User: The target is a DUF7344 domain-containing protein from Haladaptatus, possibly just one domain of it: MARDTEDTLYDILLDPSLDDDVYRALASRRRRYAVYALMEWDRVSMDELADVLTGWLYASEYRMATPDDRNRLITELRHEHVHMLRKAGLAGYDSSGDGLVLPELAYPVARLLRWARRNEYPN

The starting nanobody is: QVQLQESGGGLVQPGGSLRLSCAASGFTFSSYSMRWYRQAPGEEREFVAFINRNGFDTNYADSVKGRFTISRDNGKNTLYLQMNSLKPEDTAVYFCVAQFSPSDESWGQGTQVTVSS

Structure prediction before any mutation:
């Protein structure tokens, strides 16, 4: 169903069912981009996520990513970002434990993410 | 084996409508997002529309927004594309795509849509 009415940020952020963990998780551009990747693909391995995010992050900064940049990102993802996303219900592991999936999202969370993606990364 | 079979293509006059279907089998259809792509002769494949597994999130190429509607019926394992106000520029082979991950995808055989002036 295409219910893509233009929501204002006020309407989205005033939803009382959004919890603090969601806001904390989304305070990082890297974590937002990780969620956008999970919204785009149903399963993403850690290596695939690092590749996608490296492309998206360095394109916006107009510089070439190095192998060290990618390795640092993988380390950050494993040790910080995935944990925060999981706590917020924005990521989960697949059954193998090697890949990330987008869990079923509560409607207010889905609205917030759709608005954020549209305004941060327009197609 | 993953199988995607498109149908519903054909010849139509400008301003006309077509509804494409894609029958899916060999995977749990309701667990995955689906896409339509198209390819005109001599051109690269072009994204047309996206729908996530529960239908809440849809997205369209700018060239088709407001004219095309993607939908799905998870009970019938079928993906749809309703195409209205068709233009000669919409002439292409249309592909149903299941992209399970950035590196793992399956494509249908395609169905030809021809909009003849």
């Amino acid at each position: 169903m295409a219910r893509d009415t233009e929501d204002t940020l006020y309407d989205i952020l005033l939803d009382p069912s959004l919890d603090d963990d969601v806001y904390r998780a989304l305070a990082s551009r890297r974590r937002r981009y990780a969620v956008y990747a999970l919204m785009e693909w149903d399963r993403v391995s850690m290596d695939e996520l690092a590749d996608v995010l490296t492309g998206w992050l360095y394109a916006s900064e107009y510089r070439m990513a190095t192998p060290d940049d990618r390795n640092r990102l993988i380390t950050e993802l494993r040790h910080e970002h995935v944990h925060m996303l999981r706590k917020a219900g924005l990521a989960g592991y697949d059954s193998s434990g090697d890949g990330l999936v987008l869990p079923e999202l509560a409607y207010p969370v889905a609205r917030l993410l759709r608005w954020a993606r549209r305004n941060e990364y327009p197609n | 084996q993953v199988q995607l079979q498109e149908s519903g293509g054909g010849l139509v006059q400008p301003g006309g409508s077509l509804r494409l279907s894609c029958a899916a089998s060999g995977f749990t259809f309701s667990s995955y997002s689906m896409r339509w792509y198209r390819q005109a002769p001599g051109e690269e494949r072009e994204f047309v529309a996206f729908i996530n597994r529960n239908g809440f999130d849809t997205n369209y190429a700018d060239s088709v927004k407001g004219r095309f509607t993607i939908s799905r019926d998870n009970g019938k394992n079928t993906l749809y594309l309703q195409m209205n106000s068709l233009k000669p520029e919409d002439t292409a082979v249309y592909f149903c795509v299941a992209q399970f991950s950035p590196s793992d995808e399956s494509w249908g055989q395609g169905t030809q849509v021809t909009v003849s002036s």

How does it sit?

Expert: Every structure and binding effect here is inferred by computation, not observed. Numbering is sequential along each chain, not by an antibody scheme.

In CDR1, Ser33 and Arg35 meet target Asp42 and Glu40. In CDR2, Arg53 pairs with target Asp42, and Asp57 with target Arg114 and Arg117. CDR3 lies along the target's Trp41, Arg43, Val44 and Glu48.

User: What does the nanobody replacement p.Phe50Arg do?

Expert: Phe50, in CDR2, only grazes target Met39 and Glu40. With arginine, predicted affinity increases. Arg50 hydrogen-bonds to the Met39 backbone and forms a salt bridge with Glu40, which probably outweighs the nearby positive charge of target Arg117 and a few contacts lost elsewhere. This mutant becomes the parent, the design that later replacements build on.

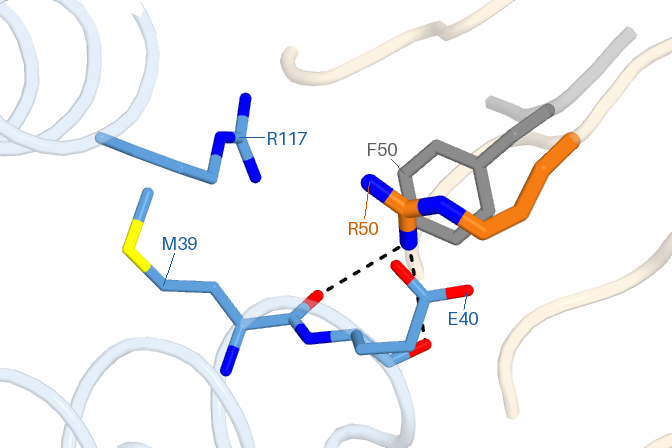
The p.Phe50Arg replacement by target Met39, Glu40 and Arg117, with the old side chain gray, the new one orange and target residues blue. Dashes in these pictures mark polar contacts in a single prediction; only those that persist from model to model count as bonds in the text.

User: And p.Phe100His?

Expert: Phe100, in CDR3, brushes target Arg43. Predicted affinity decreases sharply, and the mutant has no reliable docked position. So slight a contact does not explain this; the larger ring may support the loop's shape.

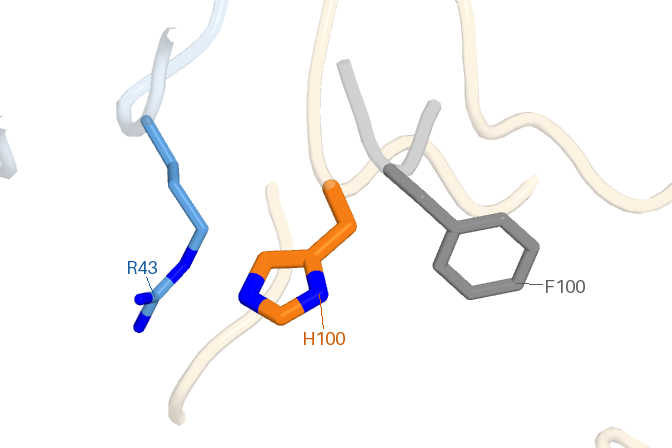
The p.Phe100His replacement beside target Arg43.

User: What about p.Ser33Tyr?

Expert: Ser33 has a backbone hydrogen bond with target Asp42. The replacement brings a large decrease in predicted affinity. The complex cannot be modelled with confidence, perhaps because tyrosine is too bulky for this spot.

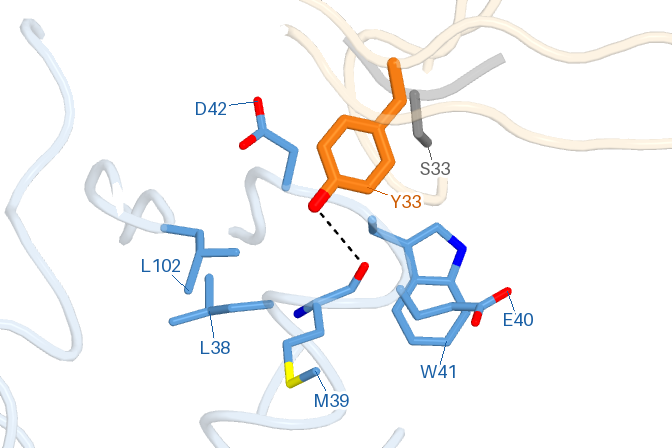
The p.Ser33Tyr replacement with target Leu38 through Asp42 and Leu102.

User: How does p.Ser101Asn fare?

Expert: Ser101, in CDR3, hydrogen-bonds to target Glu48. Predicted affinity decreases, and the binding mode becomes uncertain. Asparagine can form hydrogen bonds too, so its extra size may be the difficulty.

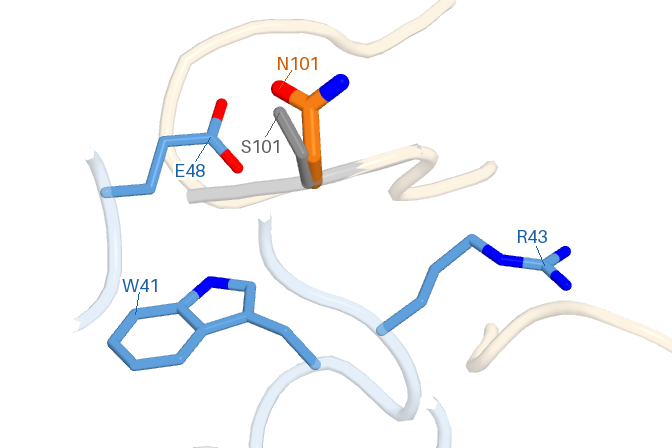
The p.Ser101Asn replacement near target Trp41, Arg43 and Glu48.

User: And next door, p.Pro102Ile?

Expert: Pro102 rests on target Trp41, Val44, Glu48 and Val52. Predicted affinity is essentially unchanged. Ile102 keeps the first three contacts and gains a backbone hydrogen bond with Glu48, so another nonpolar side chain seems able to stand in. The parent keeps proline.

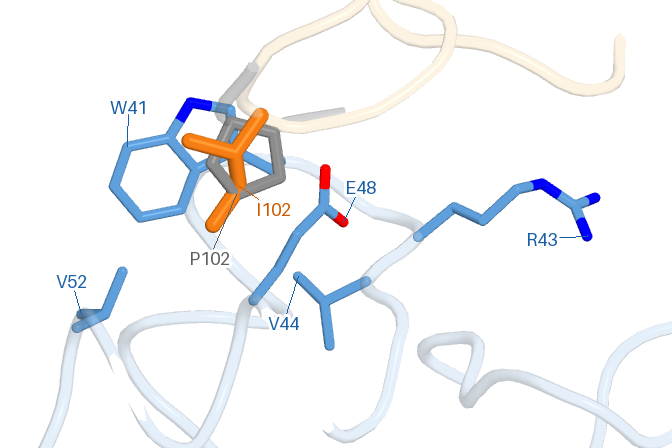
The p.Pro102Ile replacement among target Trp41, Arg43, Val44, Glu48 and Val52.

User: What happens with p.Asp57Ile?

Expert: Asp57 lies against target Arg114 and forms a salt bridge with Arg117. Here predicted affinity decreases. Ile57 touches target Met39 instead, apparently a poor trade for a negative charge beside two arginines.

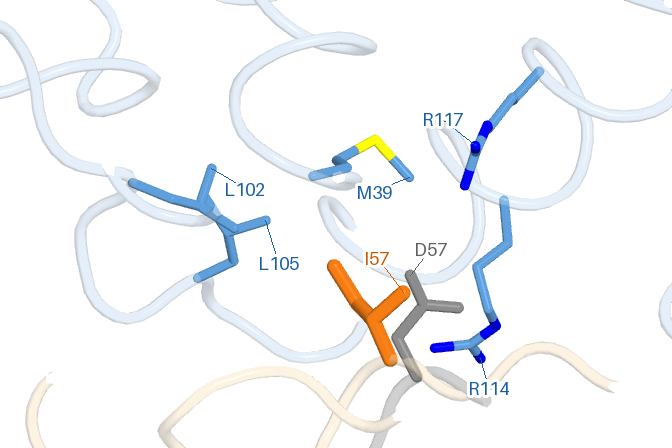
The p.Asp57Ile replacement near target Met39, Arg114 and Arg117.

User: What about p.Ser101Val?

Expert: This replaces the serine that hydrogen-bonds to target Glu48. Predicted affinity decreases steeply, leaving no trustworthy pose. Valine lacks the hydroxyl and is branched; together with asparagine, it suggests that room here is limited.

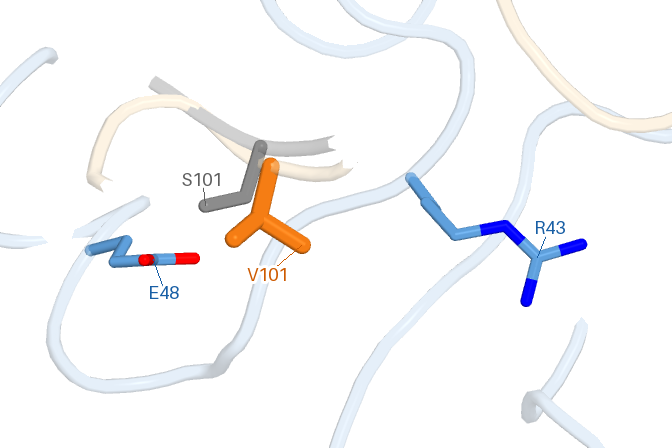
The p.Ser101Val replacement near target Arg43 and Glu48.

User: And p.Pro102Asn?

Expert: The proline covers target Trp41, Val44, Glu48 and Val52. With asparagine, the decrease in predicted affinity is large. No dependable arrangement emerges. Since isoleucine is tolerated, the likely problem is a small polar amide on a mostly nonpolar patch.

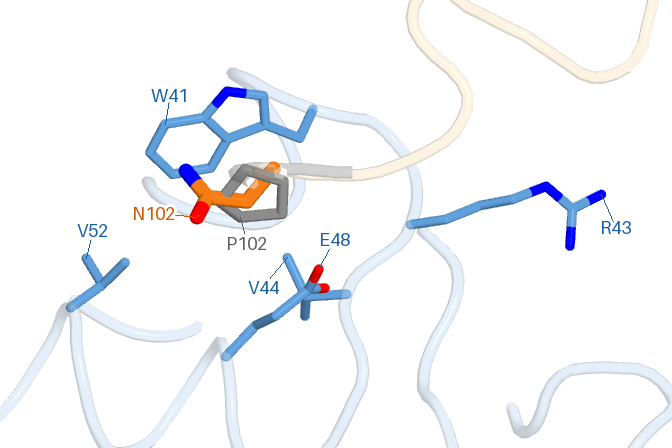
The p.Pro102Asn replacement among target Trp41, Arg43, Val44, Glu48 and Val52.

User: What does p.Phe56Pro do?

Expert: In the parent, Phe56 of CDR2 makes only glancing contact with target Glu104 and Arg114. Predicted affinity decreases, and the nanobody's placement is unclear. Proline restricts the backbone and might distort the loop that carries Arg53 and Asp57.

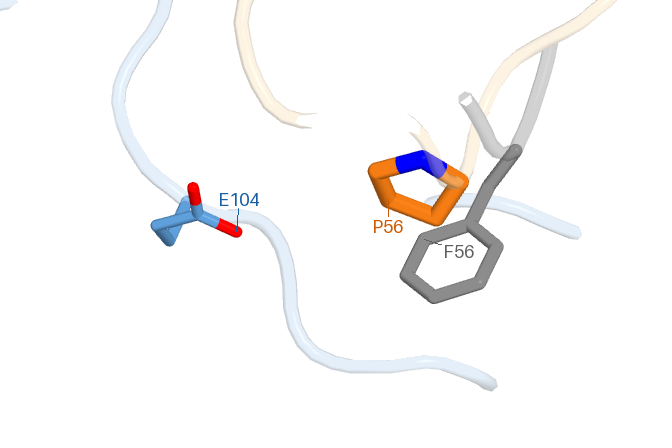
The p.Phe56Pro replacement beside target Glu104.

User: How about p.Gln99Arg?

Expert: Gln99, in CDR3, leans on target Trp41. The mutant shows a decrease in predicted affinity. Arg99 keeps that contact and forms a salt bridge with target Glu40, but the nanobody's Arg50 loses its own. Despite some contacts gained elsewhere, the arginines seem to compete for a glutamate that Arg35 already engages.

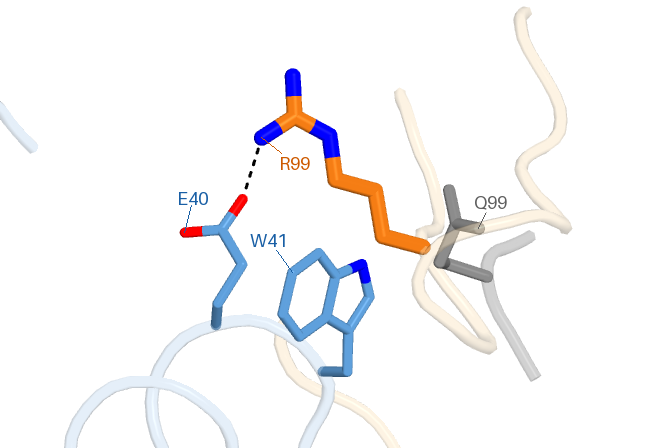
The p.Gln99Arg replacement by target Glu40 and Trp41.

User: And p.Phe100Glu?

Expert: Phe100 has just its light contact with target Arg43. Predicted affinity decreases greatly, with no credible pose. Glutamate might look like a partner for arginine, but this result and histidine's both suggest a need for a large, mostly nonpolar ring.

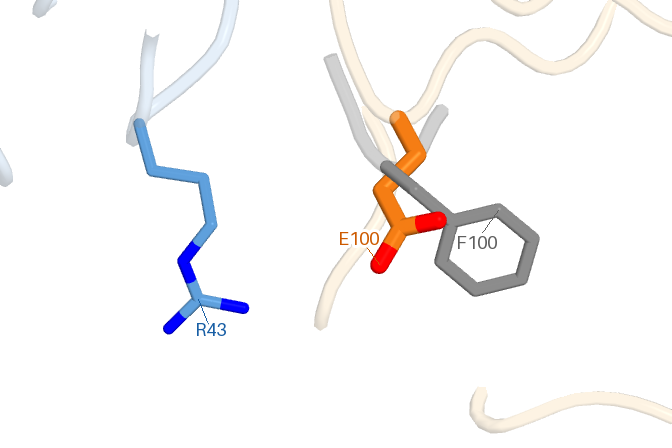
The p.Phe100Glu replacement beside target Arg43.

User: What comes of p.Pro102Tyr?

Expert: Pro102 still sits on target Trp41, Val44, Glu48 and Val52. Tyrosine increases predicted affinity. It lies against Trp41, Glu48 and Val52, and its backbone hydrogen-bonds to that of target Arg43. The broad ring probably covers the patch better, and unlike proline, tyrosine has a backbone NH to donate. Meanwhile, the nanobody's Ser101 trades its Glu48 bond for contact with Arg43, and Ser33 regains a hydrogen bond to target Asp42. This mutant is the new parent.

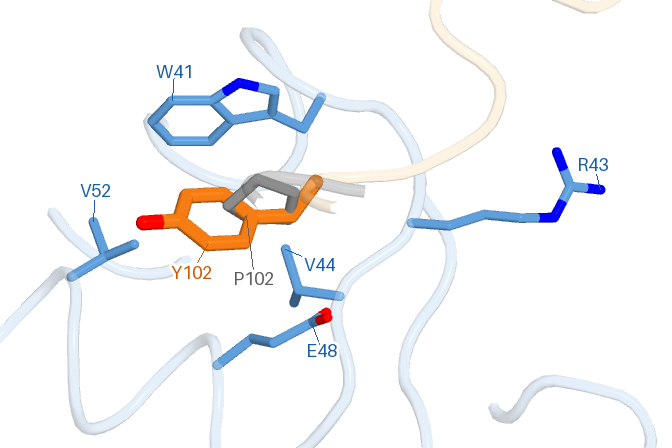
The p.Pro102Tyr replacement among target Trp41, Arg43, Val44, Glu48 and Val52.

User: On that parent, what about p.Ser101Gly?

Expert: Ser101 now rests against target Arg43. Predicted affinity stays about level. Gly101 merely skims target Trp41 and Arg43, so the hydroxyl appears dispensable in this parent. That fits a preference for small residues, although asparagine and valine belong to the earlier parent. Serine stays.

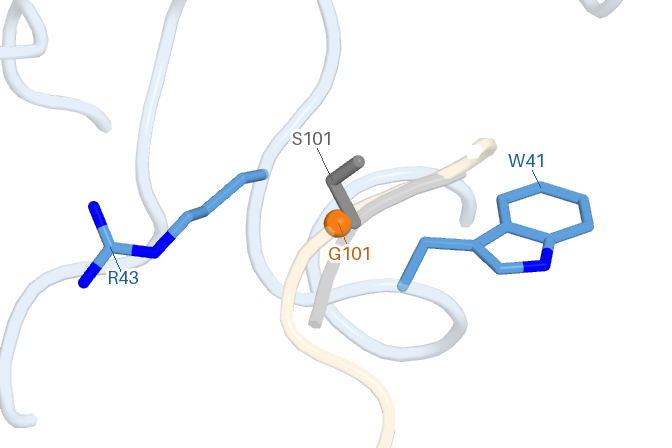
The p.Ser101Gly replacement near target Trp41 and Arg43.

User: And p.Arg53Gln?

Expert: Arg53 forms a salt bridge with target Asp42 and hydrogen-bonds to the backbone of target Leu102 and Pro103. A marked decrease in predicted affinity follows. Gln53 manages only a hydrogen bond to Asp42, and the nanobody's Asp57 no longer lies against target Arg114. Arginine's charge and reach are probably both needed to link the two target loops.

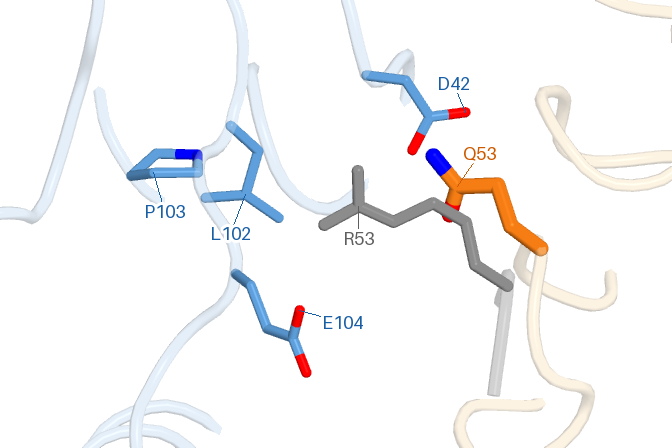
The p.Arg53Gln replacement with target Asp42, Leu102, Pro103 and Glu104.

User: What about p.Arg35Asn?

Expert: Arg35 holds target Glu40 through a salt bridge and a hydrogen bond to its backbone. Predicted affinity decreases drastically, and no convincing complex is found. Short, neutral asparagine presumably cannot reproduce that double grip.

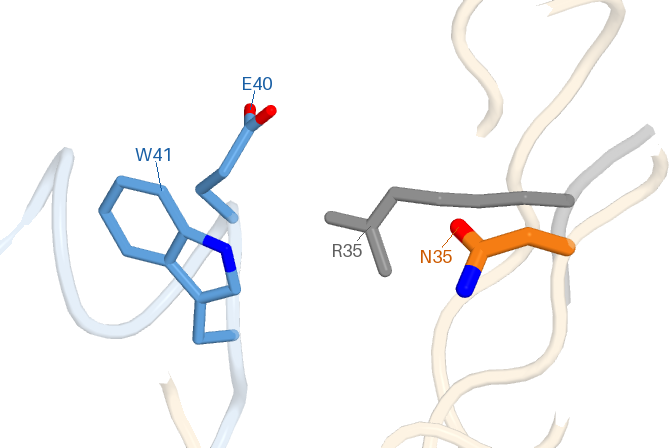
The p.Arg35Asn replacement by target Glu40 and Trp41.

User: How does p.Phe100Tyr fare?

Expert: Phe100 again has only marginal contact with target Arg43. With tyrosine, predicted affinity increases. Tyr100 settles against Arg43 and makes a backbone hydrogen bond with it, as does the nanobody's Ser31, while Ser33 loses its backbone bond with target Asp42. Unlike histidine or glutamate, tyrosine keeps the six-membered ring, and it seems to seat better against the arginine. This mutant becomes the parent.

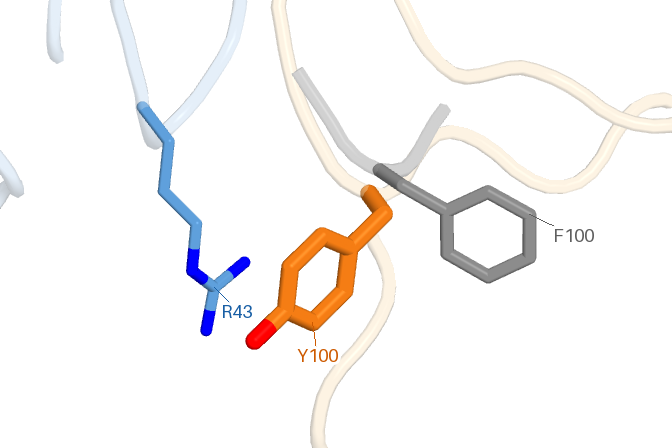
The p.Phe100Tyr replacement beside target Arg43.

User: And p.Ser33Gly?

Expert: Ser33 hydrogen-bonds to target Asp42 through its side chain. Predicted affinity decreases by a wide margin. Gly33 offers just a backbone bond, the nanobody's Ser31 loses its link to target Arg43, and Arg53 no longer nestles against Asp42. Given the tyrosine result, this site seems to need a side chain that is small yet able to hydrogen-bond.

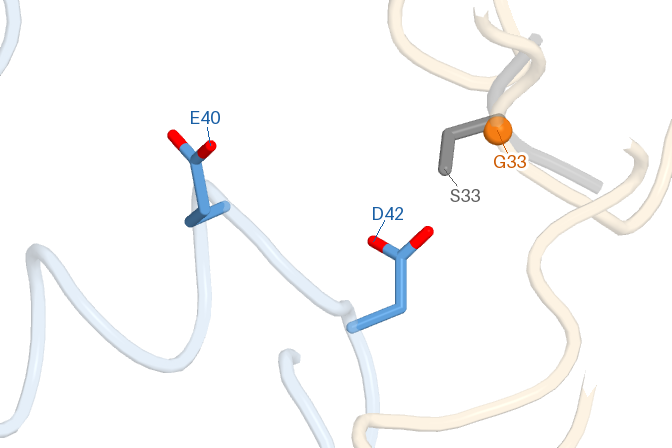
The p.Ser33Gly replacement near target Glu40 and Asp42.

User: Which design is best overall?

Expert: The one carrying p.Phe50Arg, p.Phe100Tyr and p.Pro102Tyr. Its predicted affinity is far above that of the start, and its interface is modelled with confidence. Its sequence is: QVQLQESGGGLVQPGGSLRLSCAASGFTFSSYSMRWYRQAPGEEREFVARINRNGFDTNYADSVKGRFTISRDNGKNTLYLQMNSLKPEDTAVYFCVAQYSYSDESWGQGTQVTVSS

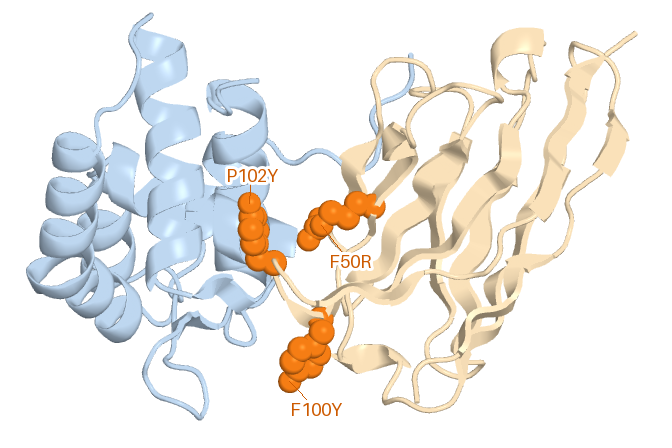
The whole final complex, with the target pale blue, the nanobody pale orange and the side chains that differ from the start as orange spheres.

User: So what does this target want from a binder?

Expert: The predictions favor matching the target's Glu40 to Arg43 stretch closely. That means nanobody arginines at 35 and 50 around Glu40, with Arg53 and Ser33 on Asp42. Asp57 supplies a negative charge for target Arg114 and Arg117. In CDR3, they favor tyrosine at 100 against target Arg43, a small residue at 101, and tyrosine at 102 over target Trp41, Glu48 and Val52.

They argue against neutral replacements for Arg35, Arg53 or Asp57, and against another arginine at 99 crowding target Glu40. Also disfavored are tyrosine or glycine at 33, proline at 56, histidine or glutamate at 100, valine or asparagine at 101, and asparagine at 102.